Scientist: The target is a DUF4258 domain-containing protein from Thermodesulfobacteriota: MIEEIRKKVKTGDYRLTLHAFERCVERDISPDELKEVIISGEIIESYPEDKYGPSCLIWGMTERGRILHVQCSLNPIWIITAYDPTLNPEEWDADFKRRQ

The starting minibinder is: QKIKRLSPEEFIERLLKALEKFLKKAEEKGGSSSFSKKRYYRRAKILKKSWLNFYLTKAYFLPER

Structure prediction before any mutation:
Amino acid sequence: MIEEIRKKVKTGDYRLTLHAFERCVERDISPDELKEVIISGEIIESYPEDKYGPSCLIWGMTERGRILHVQCSLNPIWIITAYDPTLNPEEWDADFKRRQ
Amino acid sequence: QKIKRLSPEEFIERLLKALEKFLKKAEEKGGSSSFSKKRYYRRAKILKKSWLNFYLTKAYFLPER
């Protein structure tokens, strides 16, 4: 449930994979942007059989209006990856919430 | 594998490598003019500071293996 994820992110009870850390730096994504997206965003996909355990994809906008997708496991909370879906507009609908 | 905090040395090494990849991609896309390079380097400095602060307060990562 997204509310449980938000509560843990707000209290600092979450971690990043090394993959997520390195991808965020390479993609010009800051730790604050990750928090902004998780706190204000919504779950758009669920992955119950991911290799990190159950995980989901969160869509959100940063304070500056940037759309990001953040993949996050549920138990425990791990940020697995993050990216800007507008860089691949052919793969997403107009809202960047549904795959095409 | 067990969760652990990266050493400062390993964290800096990985951060600098990732920043190098950011700058390389930005230069390939935006060009090599002095104006463009100044903008990319400014972004890299801001990003570096943000992630250093994150490491100082929270930096537990899964090992890649």

Where does it sit?

Colleague: On a hydrophobic patch formed by target Leu16, Leu18, Phe21, Val25 and Pro31, bordered by acidic Glu22, Glu26 and Asp28. The binder covers it with two helices, a short strand and loops. All structures and outcomes here are computed predictions, untested by experiment.

Scientist: Call the best design so far the parent. Binder Phe22 rests against target Glu26 and Asp28. True or false: phenylalanine 22 to glutamate would cost binding.

Colleague: True, much predicted binding is lost. The glutamate still meets Glu26 but sits near Asp28, so like charges probably repel.

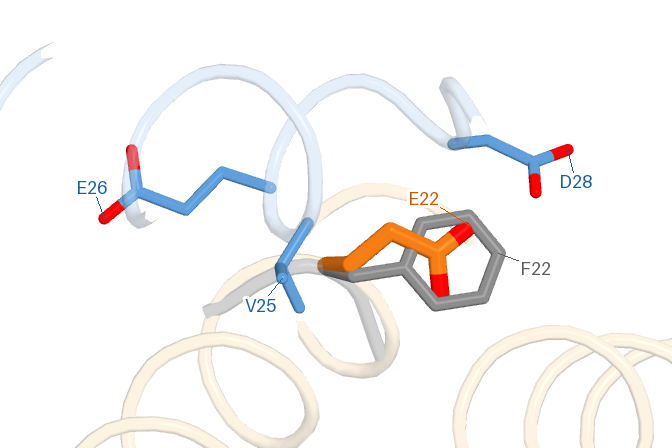
Phenylalanine 22 to glutamate near target Val25, Glu26 and Asp28, with the old side chain gray, the new orange and the target blue. In every panel, a dashed line is a polar contact in that particular model; the description keeps to bonds found in a majority of the models.

Scientist: Binder Leu15, Ala18, Leu47 and Trp51 surround target Val25, with Trp51 also spanning Leu16, Phe21 and Pro31. Is a variant with leucine 15 and alanine 18 to isoleucine, leucine 47 to phenylalanine and tryptophan 51 to tyrosine predicted to bind more strongly?

Colleague: No, it appears to bind far more weakly, with no reliable placement. The hydrophobic core may no longer fit, though no single substitution can be blamed.

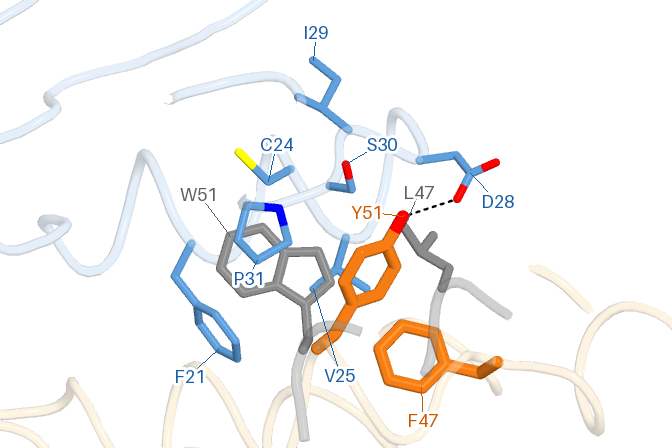
Tryptophan 51 to tyrosine and leucine 47 to phenylalanine near target Phe21, Val25, Asp28 and Pro31.

Scientist: Binder Leu19 touches target Val25, Phe61 and Glu64 share Leu18, and Tyr60 grazes Arg15. Is combining leucine 19 to tyrosine, tyrosine 60 to glutamate, phenylalanine 61 to leucine and glutamate 64 to methionine expected to enhance or reduce affinity?

Colleague: It is expected to reduce it greatly. Positions 61 and 64 lose steady contact, and Tyr19 only brushes Val25. Losing aromatic cover over the patch may contribute.

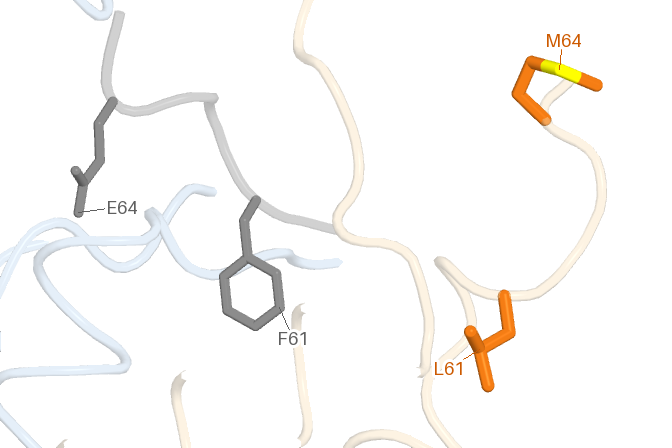
Phenylalanine 61 to leucine and glutamate 64 to methionine, with the parent overlaid on the variant's pose.

Scientist: Binder Phe22 meets target Glu26 and Asp28, Phe54 covers Leu16 and Pro31, and Ala59 and Tyr60 make little contact. What happens with phenylalanine 22 to tyrosine, phenylalanine 54 to leucine, alanine 59 to isoleucine and tyrosine 60 to lysine?

Colleague: Predicted affinity rises, and this becomes the parent. Tyr22 keeps both contacts, Leu54 keeps Pro31, and Ile59 reaches target Gly12 and Tyr14. Binder Lys60 and Leu62 gain backbone hydrogen bonds to target Leu16 and Leu18, while binder Ile3 loses contact. Better strand pairing may explain the gain, but the credit belongs to the set.

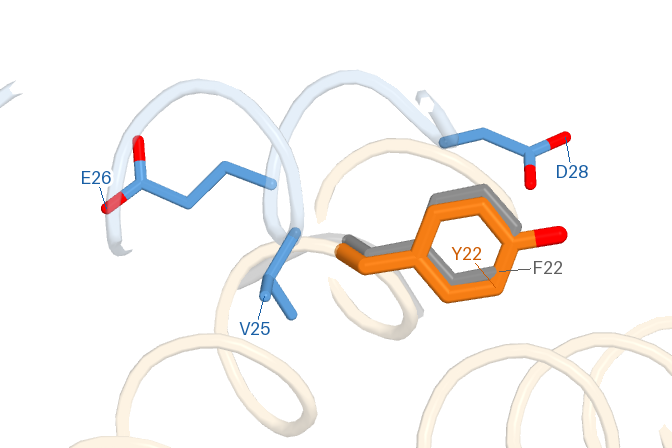
Phenylalanine 22 to tyrosine near target Val25, Glu26 and Asp28.

Scientist: Binder Arg43 forms a salt bridge with target Asp28, near target Arg64. Is arginine 43 to methionine an upgrade?

Colleague: No, it's a large predicted downgrade, without a dependable pose. Neutral methionine cannot form that bridge, which probably outweighs any relief from Arg64's like charge.

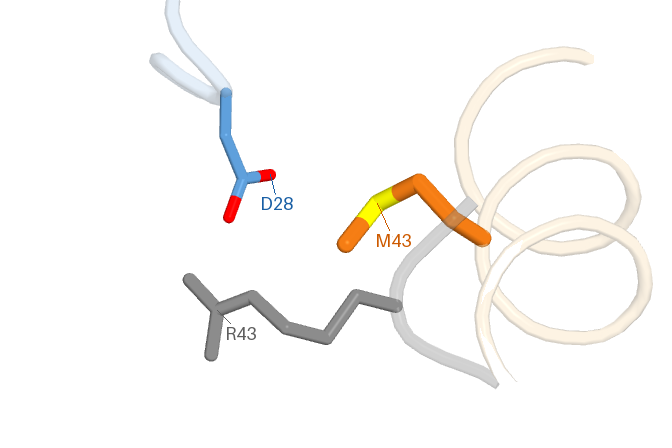
Arginine 43 to methionine near target Asp28.

Scientist: Besides that bridge, binder Ser50 and Trp51 touch target Pro31, and Ile59 touches Tyr14. True or false: arginine 43 to asparagine, serine 50 to methionine, tryptophan 51 to glutamate and isoleucine 59 to methionine would together cost binding.

Colleague: True, the predicted loss is large and the placement uncertain. Removing the bridge and putting charge on the hydrophobic patch are both plausible causes.

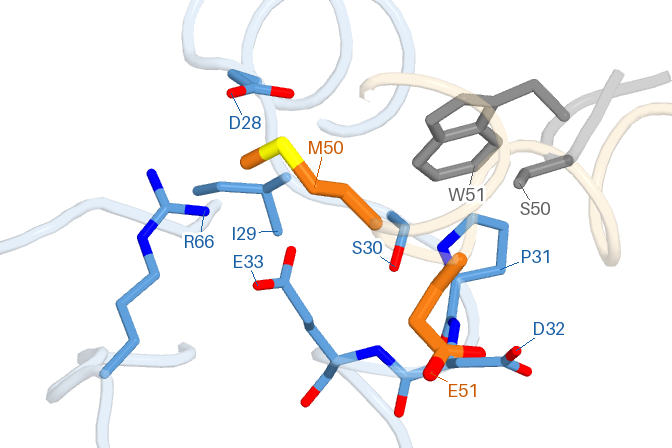
Tryptophan 51 to glutamate and serine 50 to methionine, overlaid on the parent's pose near target Ile29, Ser30 and Pro31.

Scientist: Binder Ile3 now has no steady contact. Is the isoleucine 3 to tyrosine variant predicted to bind more strongly?

Colleague: No, it appears comparable, so the parent stays. Tyrosine finds no lasting partner either, suggesting this loop position contributes little.

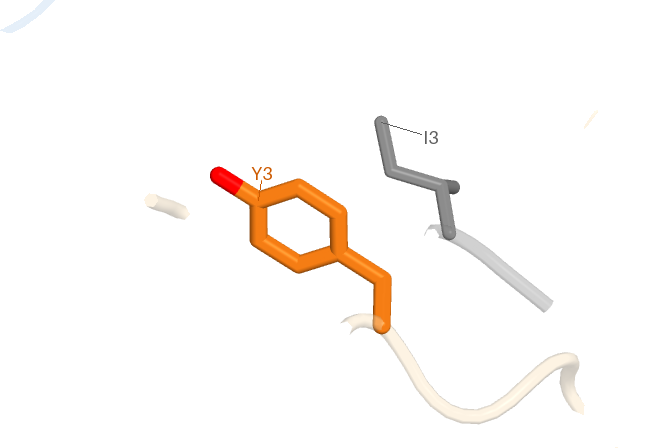
Isoleucine 3 to tyrosine in the binder.

Scientist: Binder Ala18 touches target Val25, Tyr22 and Arg43 meet Asp28, and Leu54 meets Pro31. Should alanine 18 to glycine, tyrosine 22 to glutamine, and arginine 43 and leucine 54 to glutamate together enhance or reduce affinity?

Colleague: A steep reduction is expected, and no clear pose emerges. Reversing the charge facing Asp28 could add repulsion, while the other substitutions could weaken packing.

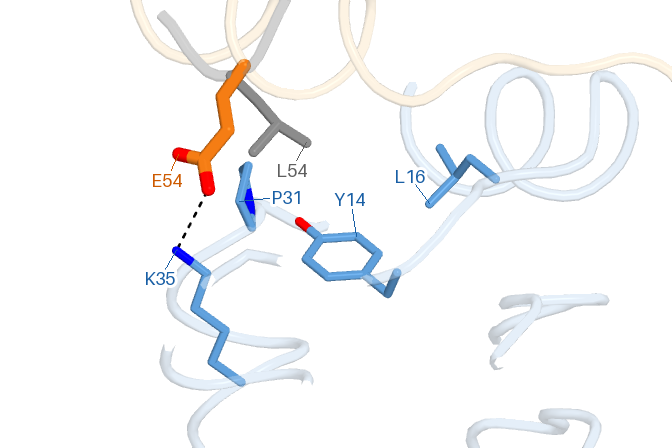
Leucine 54 to glutamate near target Tyr14, Leu16, Pro31 and Lys35.

Scientist: Leu19, in the binder's first helix, leans on target Val25. What happens with leucine 19 to isoleucine?

Colleague: Predicted affinity rises, making this the parent. Ile19 keeps Val25, and distant binder Arg65 gains a hydrogen bond to target Tyr52's backbone. Branching nearer the backbone may seat the helix better, though the local contacts don't explain the gain.

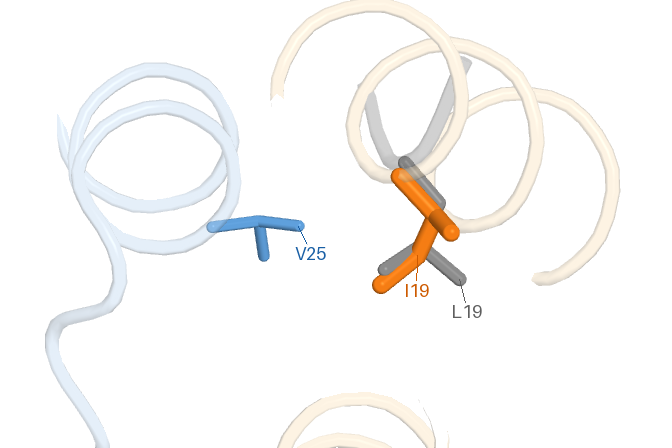
Leucine 19 to isoleucine near target Val25.

Scientist: Binder Arg14 bridges to target Glu22 and, like Pro63, touches Leu18. Ser50 meets target Pro31, and Glu64 bonds to Tyr52. Is combining arginine 14 to histidine, serine 50 to methionine, proline 63 to alanine and glutamate 64 to proline an upgrade?

Colleague: No, it's a predicted downgrade. His14 replaces the salt bridge with a hydrogen bond, Met50 only skims Pro31, Ala63 loses contact, and Pro64 meets Leu18 instead of Tyr52. Any of these might contribute.

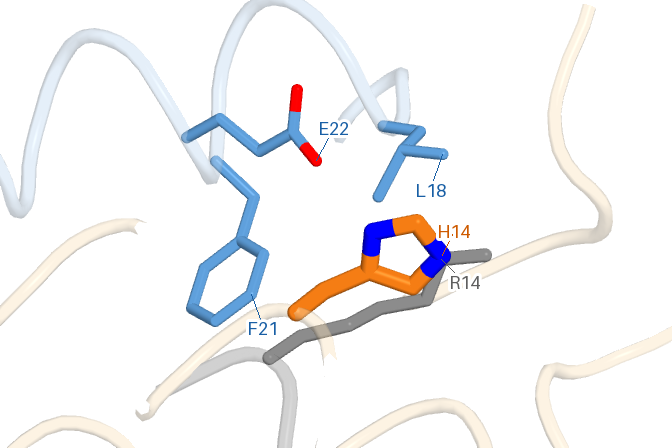
Arginine 14 to histidine near target Leu18, Phe21 and Glu22.

Scientist: True or false: serine 50 to methionine alone, against target Pro31, would cost binding.

Colleague: True, predicted binding drops sharply, with no trustworthy pose. A small side chain may fit better here, although methionine does allow a pose in the preceding combination.

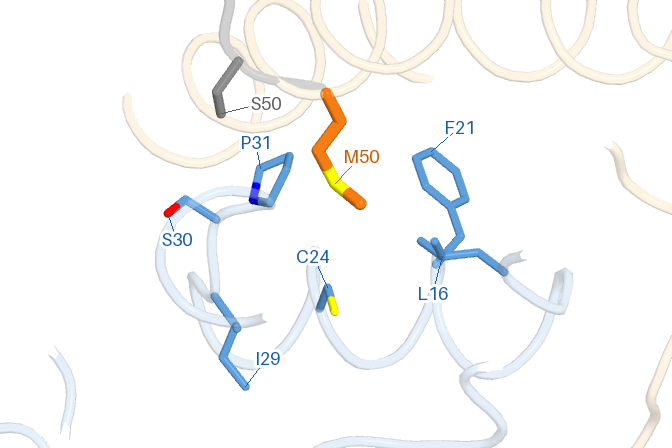
Serine 50 to methionine near target Ile29, Ser30 and Pro31.

Scientist: And is arginine 14 to histidine alone, at target Leu18 and Glu22, predicted to strengthen binding?

Colleague: No, it appears to weaken it greatly. Shorter, mostly neutral histidine keeps Leu18 but loses the salt bridge, the likely cause. The contacts don't settle why both single substitutions fare worse than the combination containing them.

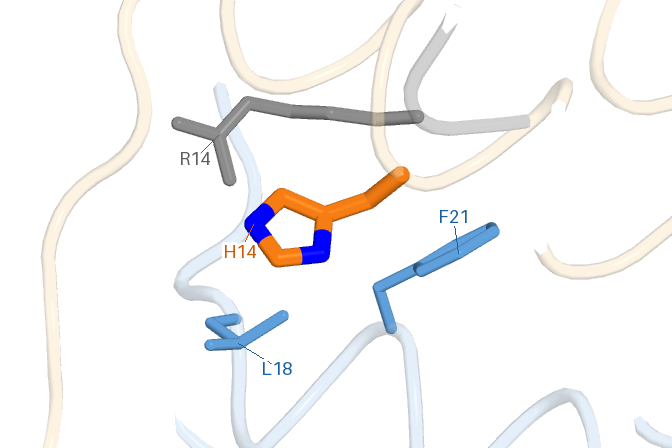
Arginine 14 to histidine near target Leu18 and Phe21, with the parent overlaid on the variant's pose.

Scientist: Binder Phe11 and Ile19 cover target Phe21 and Val25, while Lys21 and Arg43 bridge to Glu26 and Asp28. Should phenylalanine 11 to aspartate, isoleucine 19 to tyrosine, lysine 21 to serine and arginine 43 to isoleucine together enhance or reduce affinity?

Colleague: They are expected to reduce it severely, leaving the pose unresolved. Giving up salt bridges along with hydrophobic packing is probably too costly.

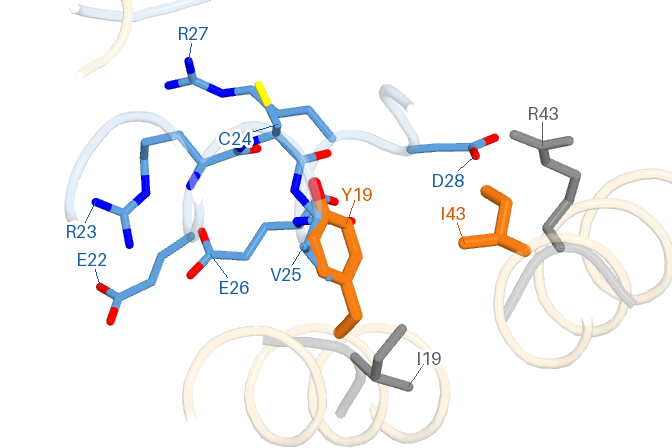
Arginine 43 to isoleucine and isoleucine 19 to tyrosine, overlaid on the parent's pose near target Val25, Glu26 and Asp28.

Scientist: Binder Arg5 sits in a loop without steady target contact. What happens with arginine 5 to glutamate?

Colleague: Predicted affinity holds steady, and the parent stays. Glu5 is also unengaged, which probably explains the tolerance. Binder Arg65 loses its bond to target Tyr52, suggesting that bond is dispensable.

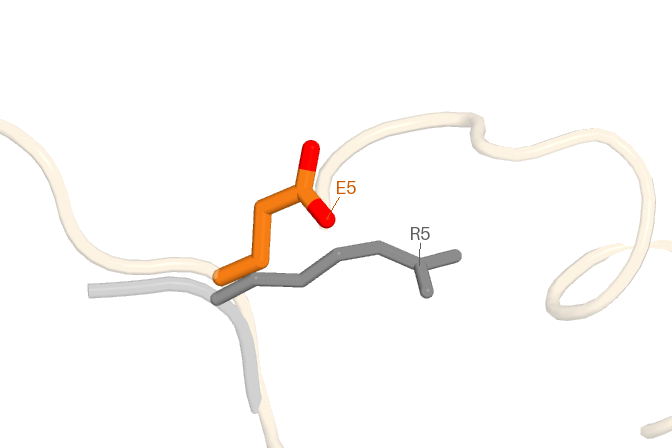
Arginine 5 to glutamate in the binder.

Scientist: Binder Trp51 contacts target Leu16, Phe21, Cys24, Val25, Ser30, Pro31 and Leu34, and hydrogen-bonds to Ile29's backbone. Is tryptophan 51 to methionine an upgrade?

Colleague: No, it's a major predicted downgrade, with no convincing placement. Hydrophobicity alone seems insufficient, since methionine lacks both the broad ring and its hydrogen-bond donor.

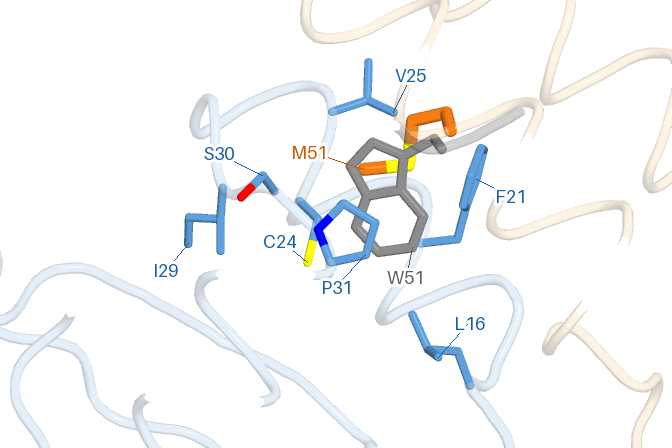
Tryptophan 51 to methionine near target Leu16, Phe21, Val25, Ile29 and Pro31.

Scientist: Binder Ala26 has no steady contact, Lys60 pairs with target Leu16's backbone, and Glu64 and Arg65 bond to Tyr52. True or false: alanine 26 to valine, lysine 60 to glutamate, glutamate 64 to glycine and arginine 65 to glutamine would together cost binding.

Colleague: True, predicted binding falls. Val26 stays unengaged, while Glu60 keeps the pairing and adds a salt bridge to target Arg15. Gln65 bonds to target Lys51 and Tyr52 but leaves Trp78, and Gly64 hardly reaches Tyr52. A looser tail may outweigh the new bridge.

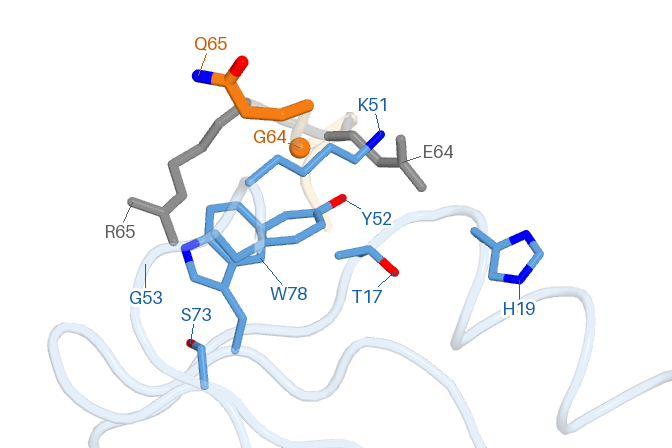
Arginine 65 to glutamine and glutamate 64 to glycine near target Lys51, Tyr52 and Trp78.

Scientist: Binder Arg14 and Arg43 bridge to target Glu22 and Asp28, Leu47 touches Asp28, and Ile59 touches Gly12. Is a variant with arginine 14 to tyrosine, arginine 43 to methionine, leucine 47 to isoleucine and isoleucine 59 to serine predicted to bind more strongly?

Colleague: No, it appears far weaker and cannot be placed reliably. Met43 is already damaging alone, so lost charge pairing is a likely factor.

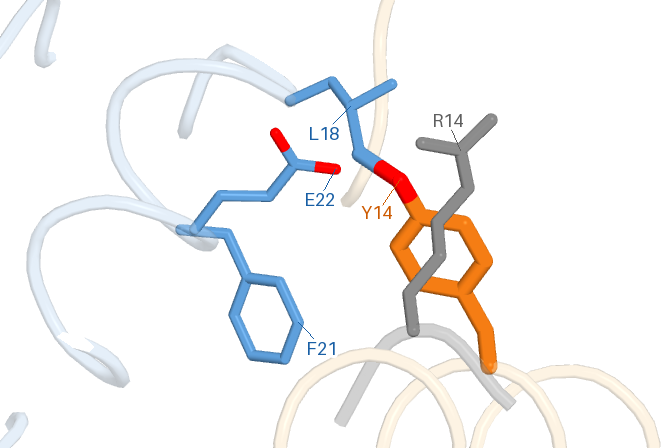
Arginine 14 to tyrosine near target Leu18, Phe21 and Glu22.

Scientist: Binder Ala18 lies against target Val25. Is alanine 18 to glutamate expected to enhance or reduce affinity?

Colleague: A large reduction is expected, with the pose in doubt. Glutamate probably crowds Val25 and brings negative charge toward target Glu22 and Glu26.

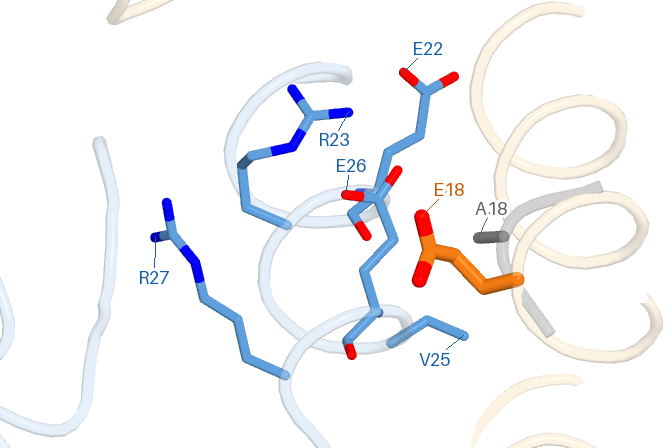
Alanine 18 to glutamate, overlaid on the parent's pose near target Glu22, Val25 and Glu26.

Scientist: Leu47, in the binder's second helix, touches target Asp28. What happens with leucine 47 to tyrosine?

Colleague: Predicted affinity falls steeply, and no firm pose remains. An aromatic ring may be too bulky here, consistent with the earlier variant carrying phenylalanine.

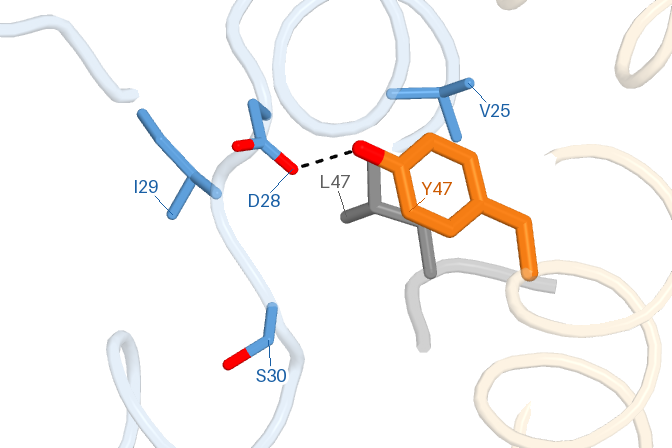
Leucine 47 to tyrosine near target Val25, Asp28, Ile29 and Ser30.

Scientist: Which design comes out best?

Colleague: The one carrying Tyr22, Leu54, Ile59 and Lys60, plus the later Ile19. It is predicted to bind better than the start: QKIKRLSPEEFIERLLKAIEKYLKKAEEKGGSSSFSKKRYYRRAKILKKSWLNLYLTKIKFLPER

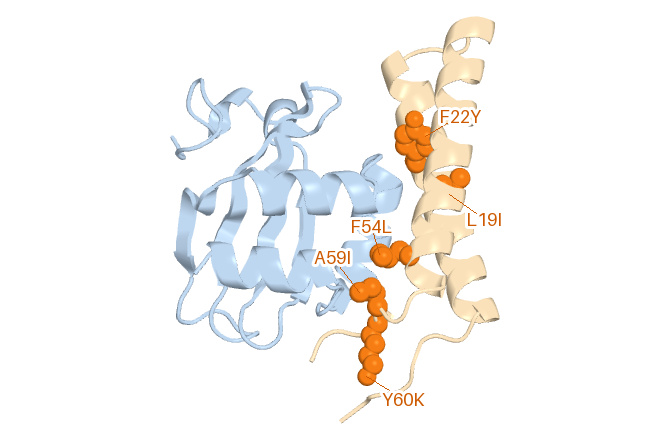
The final complex, with the target pale blue, the binder pale orange and side chains that differ from the start as orange spheres.

Scientist: So what does this target want from a binder?

Colleague: The predictions favor a hydrophobic center with positive charges around it. Single substitutions argue for tryptophan at binder position 51 and arginines at 14 and 43, facing target Glu22 and Asp28. They also favor isoleucine at 19, leucine at 47, and small residues at 18 and 50. Less directly, the predictions support binder Phe11 and Phe61 over target Phe21, and a strand paired with the backbone of target Leu16 and Leu18. Binder positions 3 and 5 appear tolerant. The changes to avoid are acids at 18 or 22, aromatic bulk at 47, and loss of the tryptophan or either bridging arginine.